The target is a cation-binding protein from Clostridiaceae.

Target sequence: MSNIDNLVRQHVEIKNNINTLKNIISNKNLEDNSFEIAKLINTLAGKLKVHLSSEDKHLYPRLLQDDNDKIRKTAEVYNDEMKDVYSTFTDFKMKYNTKNKINDNIISFREDTRKILNILENRIKKEDLNLFPLLK

Starting minibinder sequence: MSLKEKMKKAVKELIKKYYEDADDVFFSLDIFKNEEEGNSFLKLVALLYFNDDDNKEVDIEFDFYNDDDDDEVIDELLEELEKKLQ

Nothing here comes from a measurement: every structure and every effect on binding is a prediction.

In the first trial, what is F32M likely to do to the starting design's binding? Likely enhance it, and the variant becomes the working design. On the binder's first strand, phenylalanine lies against target N3, L7, S54 and H58. Methionine keeps these neighbours and also reaches N6, perhaps because a flexible chain follows this surface better than a rigid ring. The gain comes even though binder D52, in a distant loop, loses its backbone hydrogen bond and salt bridge to target K99.

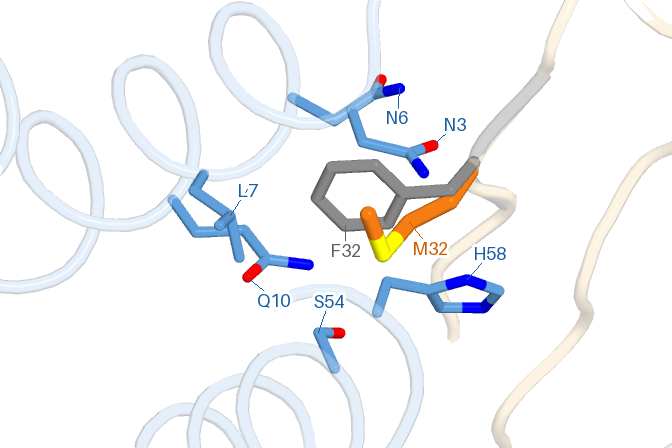
F32M near target N3, N6, L7, S54 and H58, with the old binder laid onto the new pose, the old side chain gray, the new one orange and target residues blue. Throughout, dashed lines are the polar contacts of just the one model drawn; the text goes by what most predictions agree on, which may be fewer bonds.

How would L47Y/N55Y change the interaction with the target? It would be expected to weaken it, so neither replacement is kept. The binder settles into a different pose. Position 47, on the second strand, leaves target N42 for Q10, V50 and H51. Position 55, on the third, goes from grazing target K101 to resting on N6 and hydrogen-bonding to Q10. These new contacts apparently do not make up for the old arrangement, and either tyrosine could be responsible.

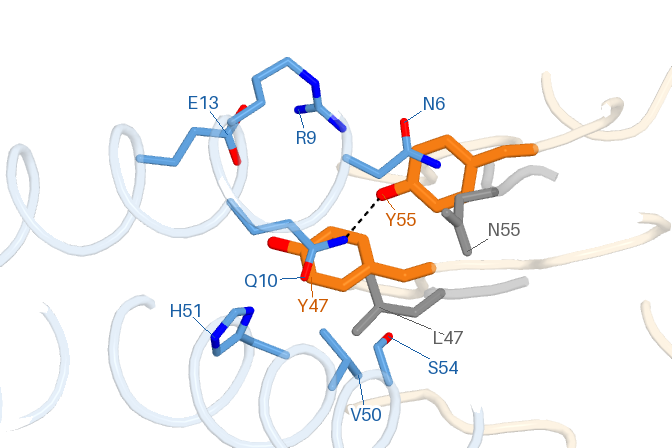
L47Y/N55Y with target N6, Q10, V50 and H51, the old binder laid onto the new pose.

Does K4Q favour or disfavour binding? It is predicted to do neither, and the working design keeps lysine. K4, in the binder's first helix, sits close to the similarly charged target R9, whereas glutamine makes no lasting contact. Removing a repulsion might seem helpful, but this one probably costs little, since long, flexible side chains can turn away from each other.

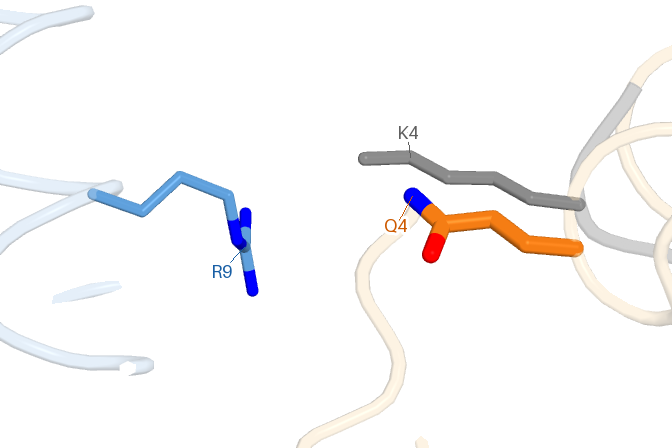
K4Q beside target R9.

What is E57R likely to do to binding? Likely diminish it greatly, and it is discarded. From the binder's third strand, E57 forms salt bridges with target K49 and K93. With arginine there, the binder has no reliably predicted pose. The natural inference is that reversing the charge turns attraction to these lysines into repulsion.

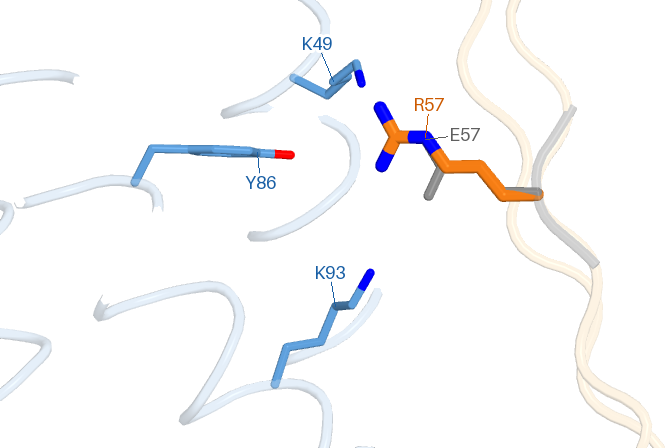
E57R near target K49, Y86 and K93, the variant laid onto the earlier design's pose.

How would F26H change the interaction? The prediction is that it would weaken it, so phenylalanine stays. In the working design, this first-strand ring lies against target K39 and N42, while histidine only brushes T43. A smaller, more polar ring probably covers this stretch of target helix less well.

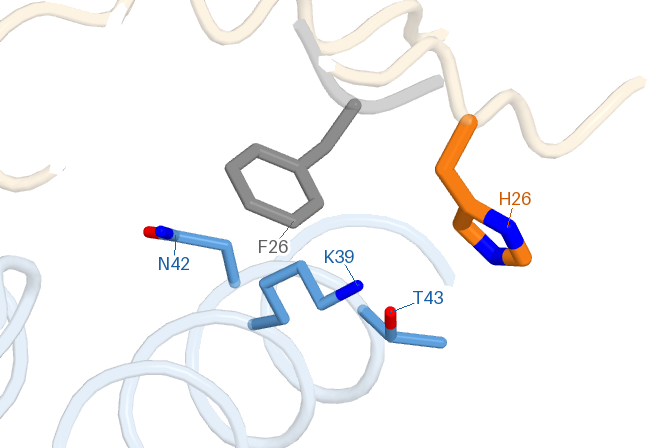
F26H with target K39, N42 and T43.

Does D52E/L77V favour or disfavour binding? It is predicted to favour it, and both replacements enter the working design. In the loop between the binder's second and third strands, D52 touches and hydrogen-bonds to target N100. The longer glutamate instead lies against target F35 and K99, making both a salt bridge and a backbone-to-backbone hydrogen bond with K99. Nearby, binder D53 and N55 gain hydrogen bonds to the backbone of target N100 and N97, respectively. Position 77, in the binder's second helix, has no steady target contact before or after. A better-seated loop is the plausible explanation, although the trial does not separate the two replacements.

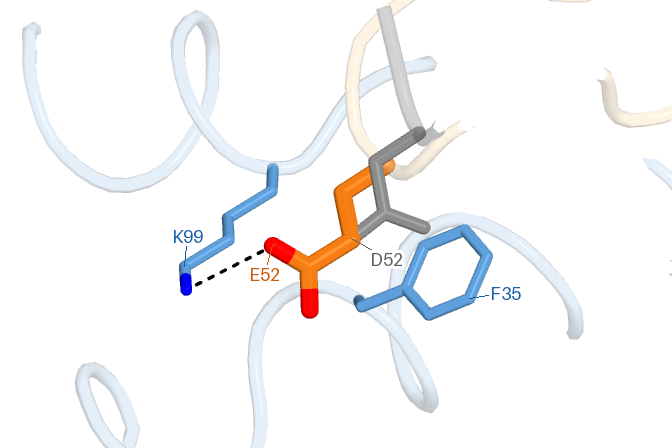
D52E with target F35 and K99, the old binder laid onto the new pose.

What is E52L likely to do to binding? Likely diminish it sharply, so glutamate remains. Leucine loses the packing on target F35 and every link to K99, and merely skims T98 and N100. Binder D53 also loses its hydrogen bonds to target N100. A branched, uncharged side chain cannot pair with lysine, and here it seems to unsettle the neighbouring loop contacts too.

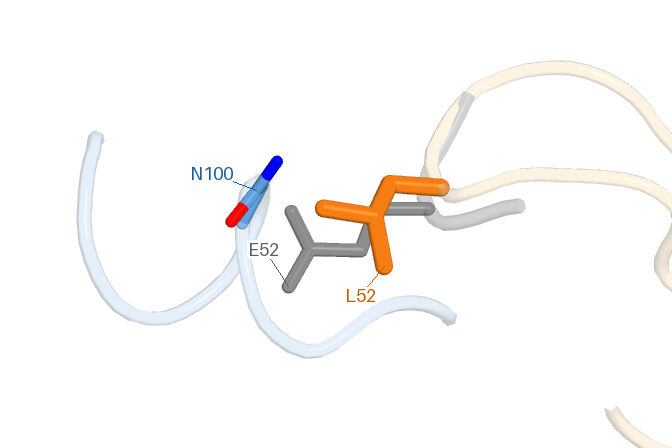
E52L near target N100, the old binder laid onto the new pose.

How would F26L/E52A change the interaction? It would be expected to weaken it severely, and the pair is dropped. Binder F26 now rests on target T43, and leucine shifts that contact to K39. Alanine at binder position 52 preserves the packing on target F35 and K99 and the backbone hydrogen bond, but gives up the salt bridge. This suggests that the charge matters, though losing the ring at 26 may also contribute.

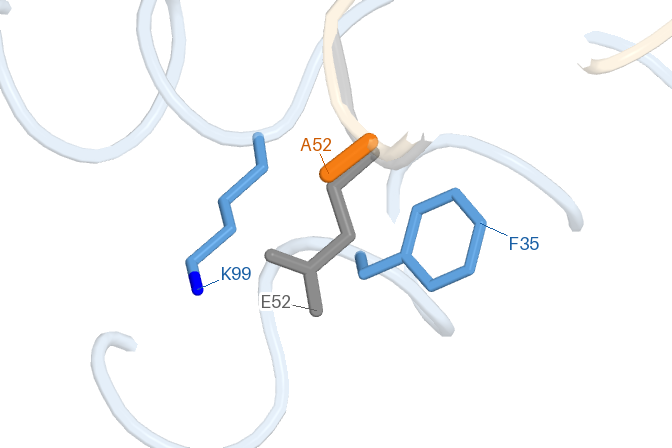
E52A with target F35 and K99.

Does M32T favour or disfavour binding? By the prediction it does neither, and methionine is retained. The shorter threonine stays against target H58 but no longer reaches N3, N6 or S54. Meanwhile, binder D30 picks up hydrogen bonds to target N6 and S54, which may offset the loss. Broad packing from position 32 therefore seems dispensable.

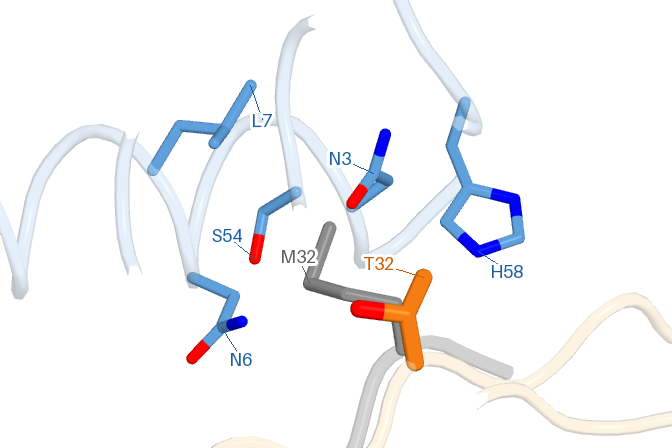
M32T with target N3, N6, L7, S54 and H58.

What is F41H likely to do to binding? Likely nothing, and the working design is unchanged. F41, on the binder's second strand, lies against target S53, K57 and H58. Histidine keeps the packing on K57 and H58 and hydrogen-bonds to S53, while binder D30 again bonds to target N6 and S54. This fairly polar patch appears to accept a polar ring as readily as a hydrophobic one.

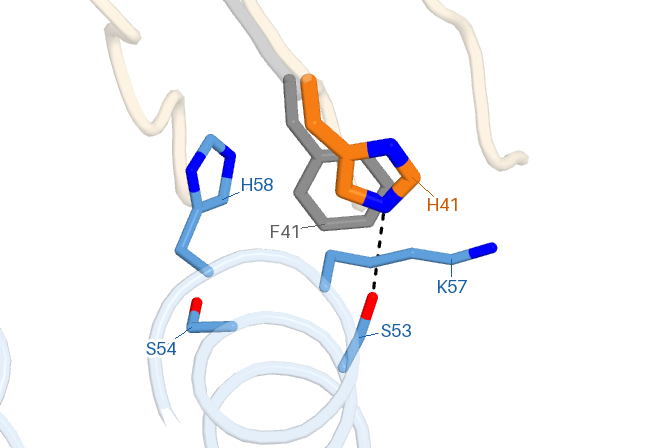
F41H with target S53, K57 and H58.

How would L47K change the interaction? It would be expected to weaken it drastically, so it is set aside. Binder L47 rests against target N42, but with lysine no dependable pose emerges. The replacement probably removes useful hydrophobic cover while bringing positive charge to a target face already rich in lysines.

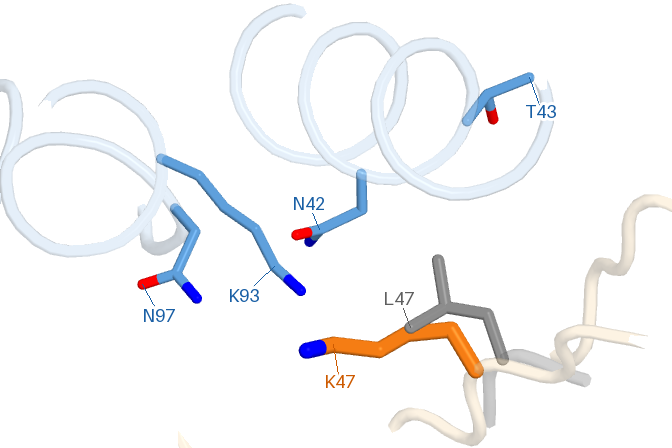
L47K near target N42, T43, K93 and N97.

Does F41Y favour or disfavour binding? It is predicted to do neither, and phenylalanine stays. Tyrosine lies against the same target residues, S53, K57 and H58, and its hydroxyl adds no hydrogen bond to the target. Small gains elsewhere, such as binder S28 touching target K47, bring no clear benefit. As with histidine, one ring seems able to stand in for another.

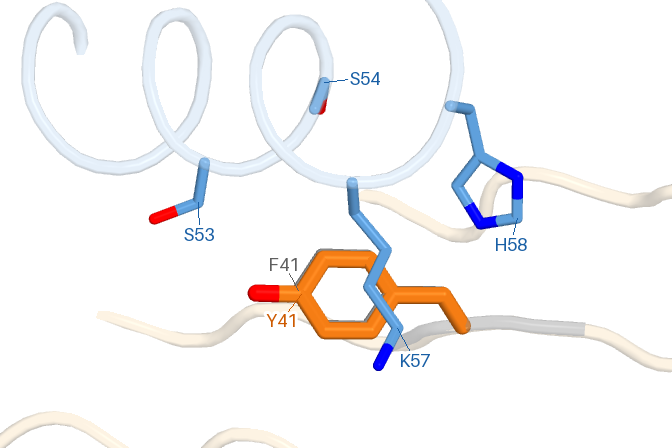
F41Y with target S53, K57 and H58.

What is D63Q likely to do to binding? Likely nothing, and it is not adopted. D63, on the binder's third strand, forms a salt bridge with target K57, whereas glutamine finds no steady partner. The contacts alone do not explain why this loss is tolerated, though an ion pair exposed to water often contributes little.

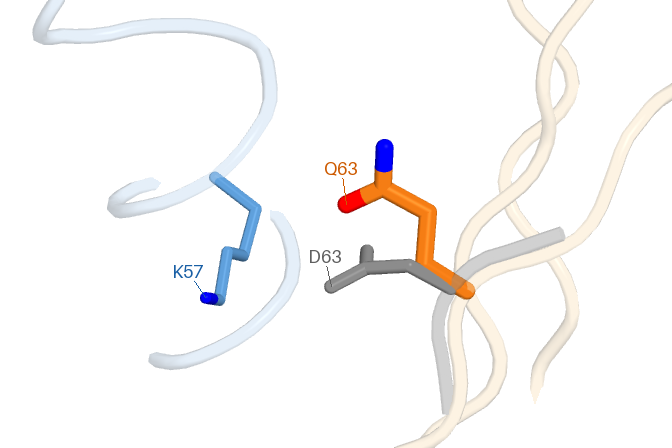
D63Q beside target K57.

How would F41L/E52F change the interaction? The prediction is that it would weaken it greatly, and neither replacement is kept. Leucine at binder position 41 retains target H58 but loses S53 and K57. Phenylalanine at 52 gives up target F35 and K99 and scarcely reaches N100. Binder Y49 also shifts from target K39 and N42 towards T98 and K99. The result fits the other replacements that remove the acid at 52, although the missing ring at 41 could share the blame.

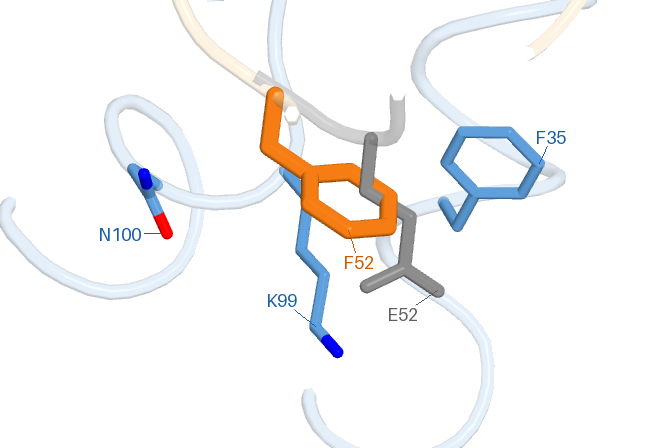
E52F with target F35, K99 and N100.

Does F26M/N55P favour or disfavour binding? It is predicted to disfavour it, so the working design stands. Methionine at binder position 26 only grazes target T43, where phenylalanine packs. Proline at 55 loses the hydrogen bond to the backbone of target N97, and binder E52 and D53 lose theirs to the backbone of target K99 and N100. Proline cannot donate a hydrogen bond and restricts the chain, which may distort the adjoining loop, but its effect cannot be separated from methionine's.

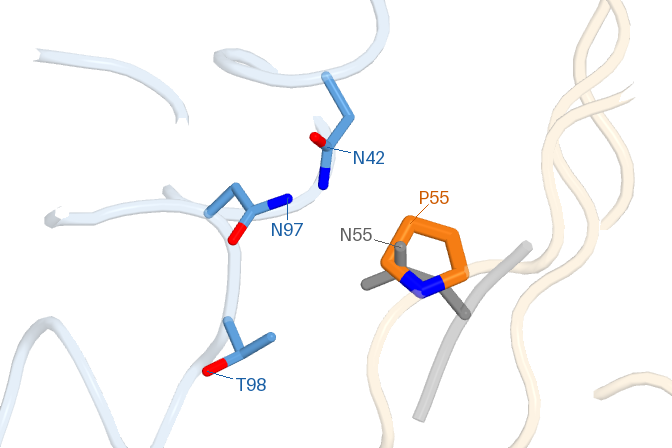
N55P with target N42, N97 and T98.

What is L47F likely to do to binding? Likely enhance it, and it joins the working design. Both leucine and phenylalanine rest on target N42, so no new partner explains the gain. A broad, flat ring may simply cover this part of the helix more fully. The earlier tyrosine here came with N55Y and a different pose, so it is no clean test of a ring at this position.

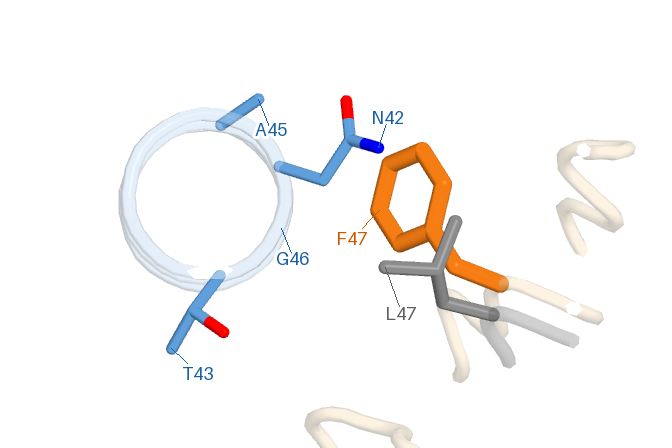
L47F with target N42, T43, A45 and G46.

How would Y49S change the interaction? It would be expected to weaken it greatly, so tyrosine remains. Y49, on the binder's second strand, lies against target F35 and K39 and hydrogen-bonds to N42. Serine has a hydroxyl but little reach, and makes only glancing contact with F35. Binder E52 also loses target F35, and binder D53 its bond to the backbone of target N100, suggesting that the ring helps seat the loop.

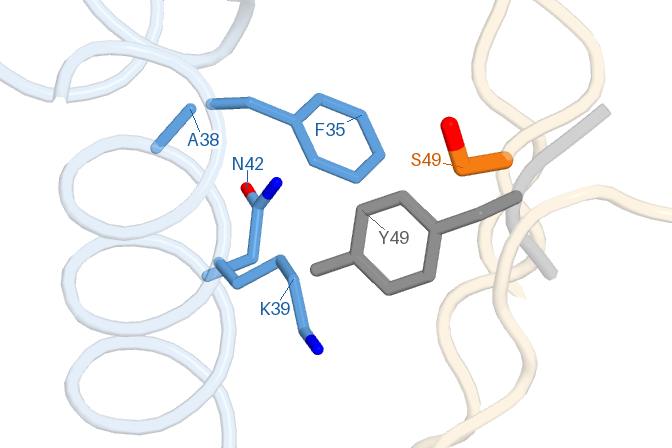
Y49S with target F35, A38, K39 and N42.

Does D59N/E61I favour or disfavour binding? It is predicted to disfavour it strongly, and the pair is discarded. On the binder's third strand, D59 forms a salt bridge with target K49 and E61 hydrogen-bonds to target S53. Asparagine and isoleucine lose these links and hardly touch their partners. Removing two acids opposite a lysine-rich helix is the likely cause, though their separate shares are unknown.

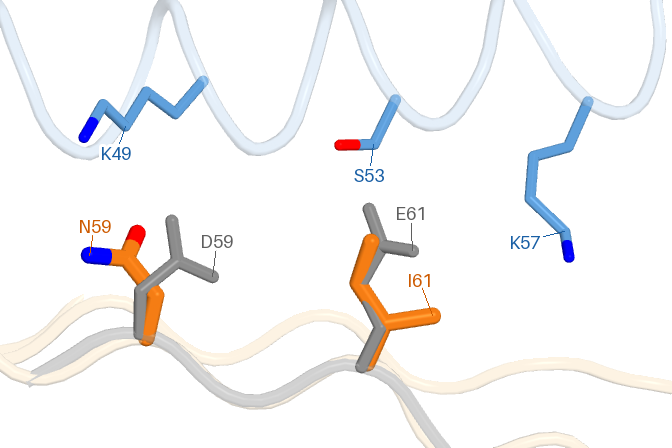
D59N/E61I with target K49, S53 and K57.

The best design overall carries F32M/L47F/D52E/L77V. It is predicted to bind far better than the starting design, with a confidently modelled interface.

Final sequence: MSLKEKMKKAVKELIKKYYEDADDVFFSLDIMKNEEEGNSFLKLVAFLYFNEDDNKEVDIEFDFYNDDDDDEVIDEVLEELEKKLQ

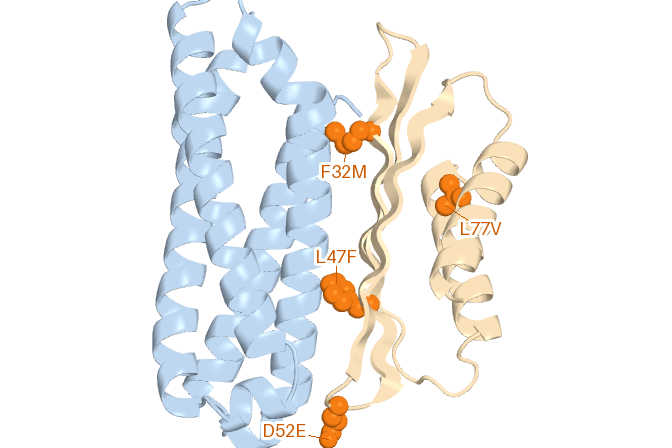
The whole final complex, with the target pale blue, the binder pale orange and side chains that differ from the start as orange spheres.

For this target, the predictions favour a binder that lays a sheet across its helices and meets its lysines with acids. The clearest charged positions on the binder are E57, facing target K49 and K93, and E52, whose loop holds target K99 and N100. Binder D59 and E61, opposite target K49 and S53, matter at least as a pair.

The predictions also favour aromatic cover along the target's F35 to T43 stretch: binder Y49 against F35, K39 and N42, F47 on N42, and F26 on T43. Other binder positions are more forgiving. Methionine or threonine serves at 32, phenylalanine, histidine or tyrosine serves at 41, and the charge at 4 or 63 can be removed with little predicted effect.

The changes to avoid, by these predictions, are positive charge at binder position 47 or 57, a hydrophobic residue in place of the acid at 52, a small side chain at 49 and histidine at 26. Proline or tyrosine at 55 is also suspect, though each appears only alongside another replacement.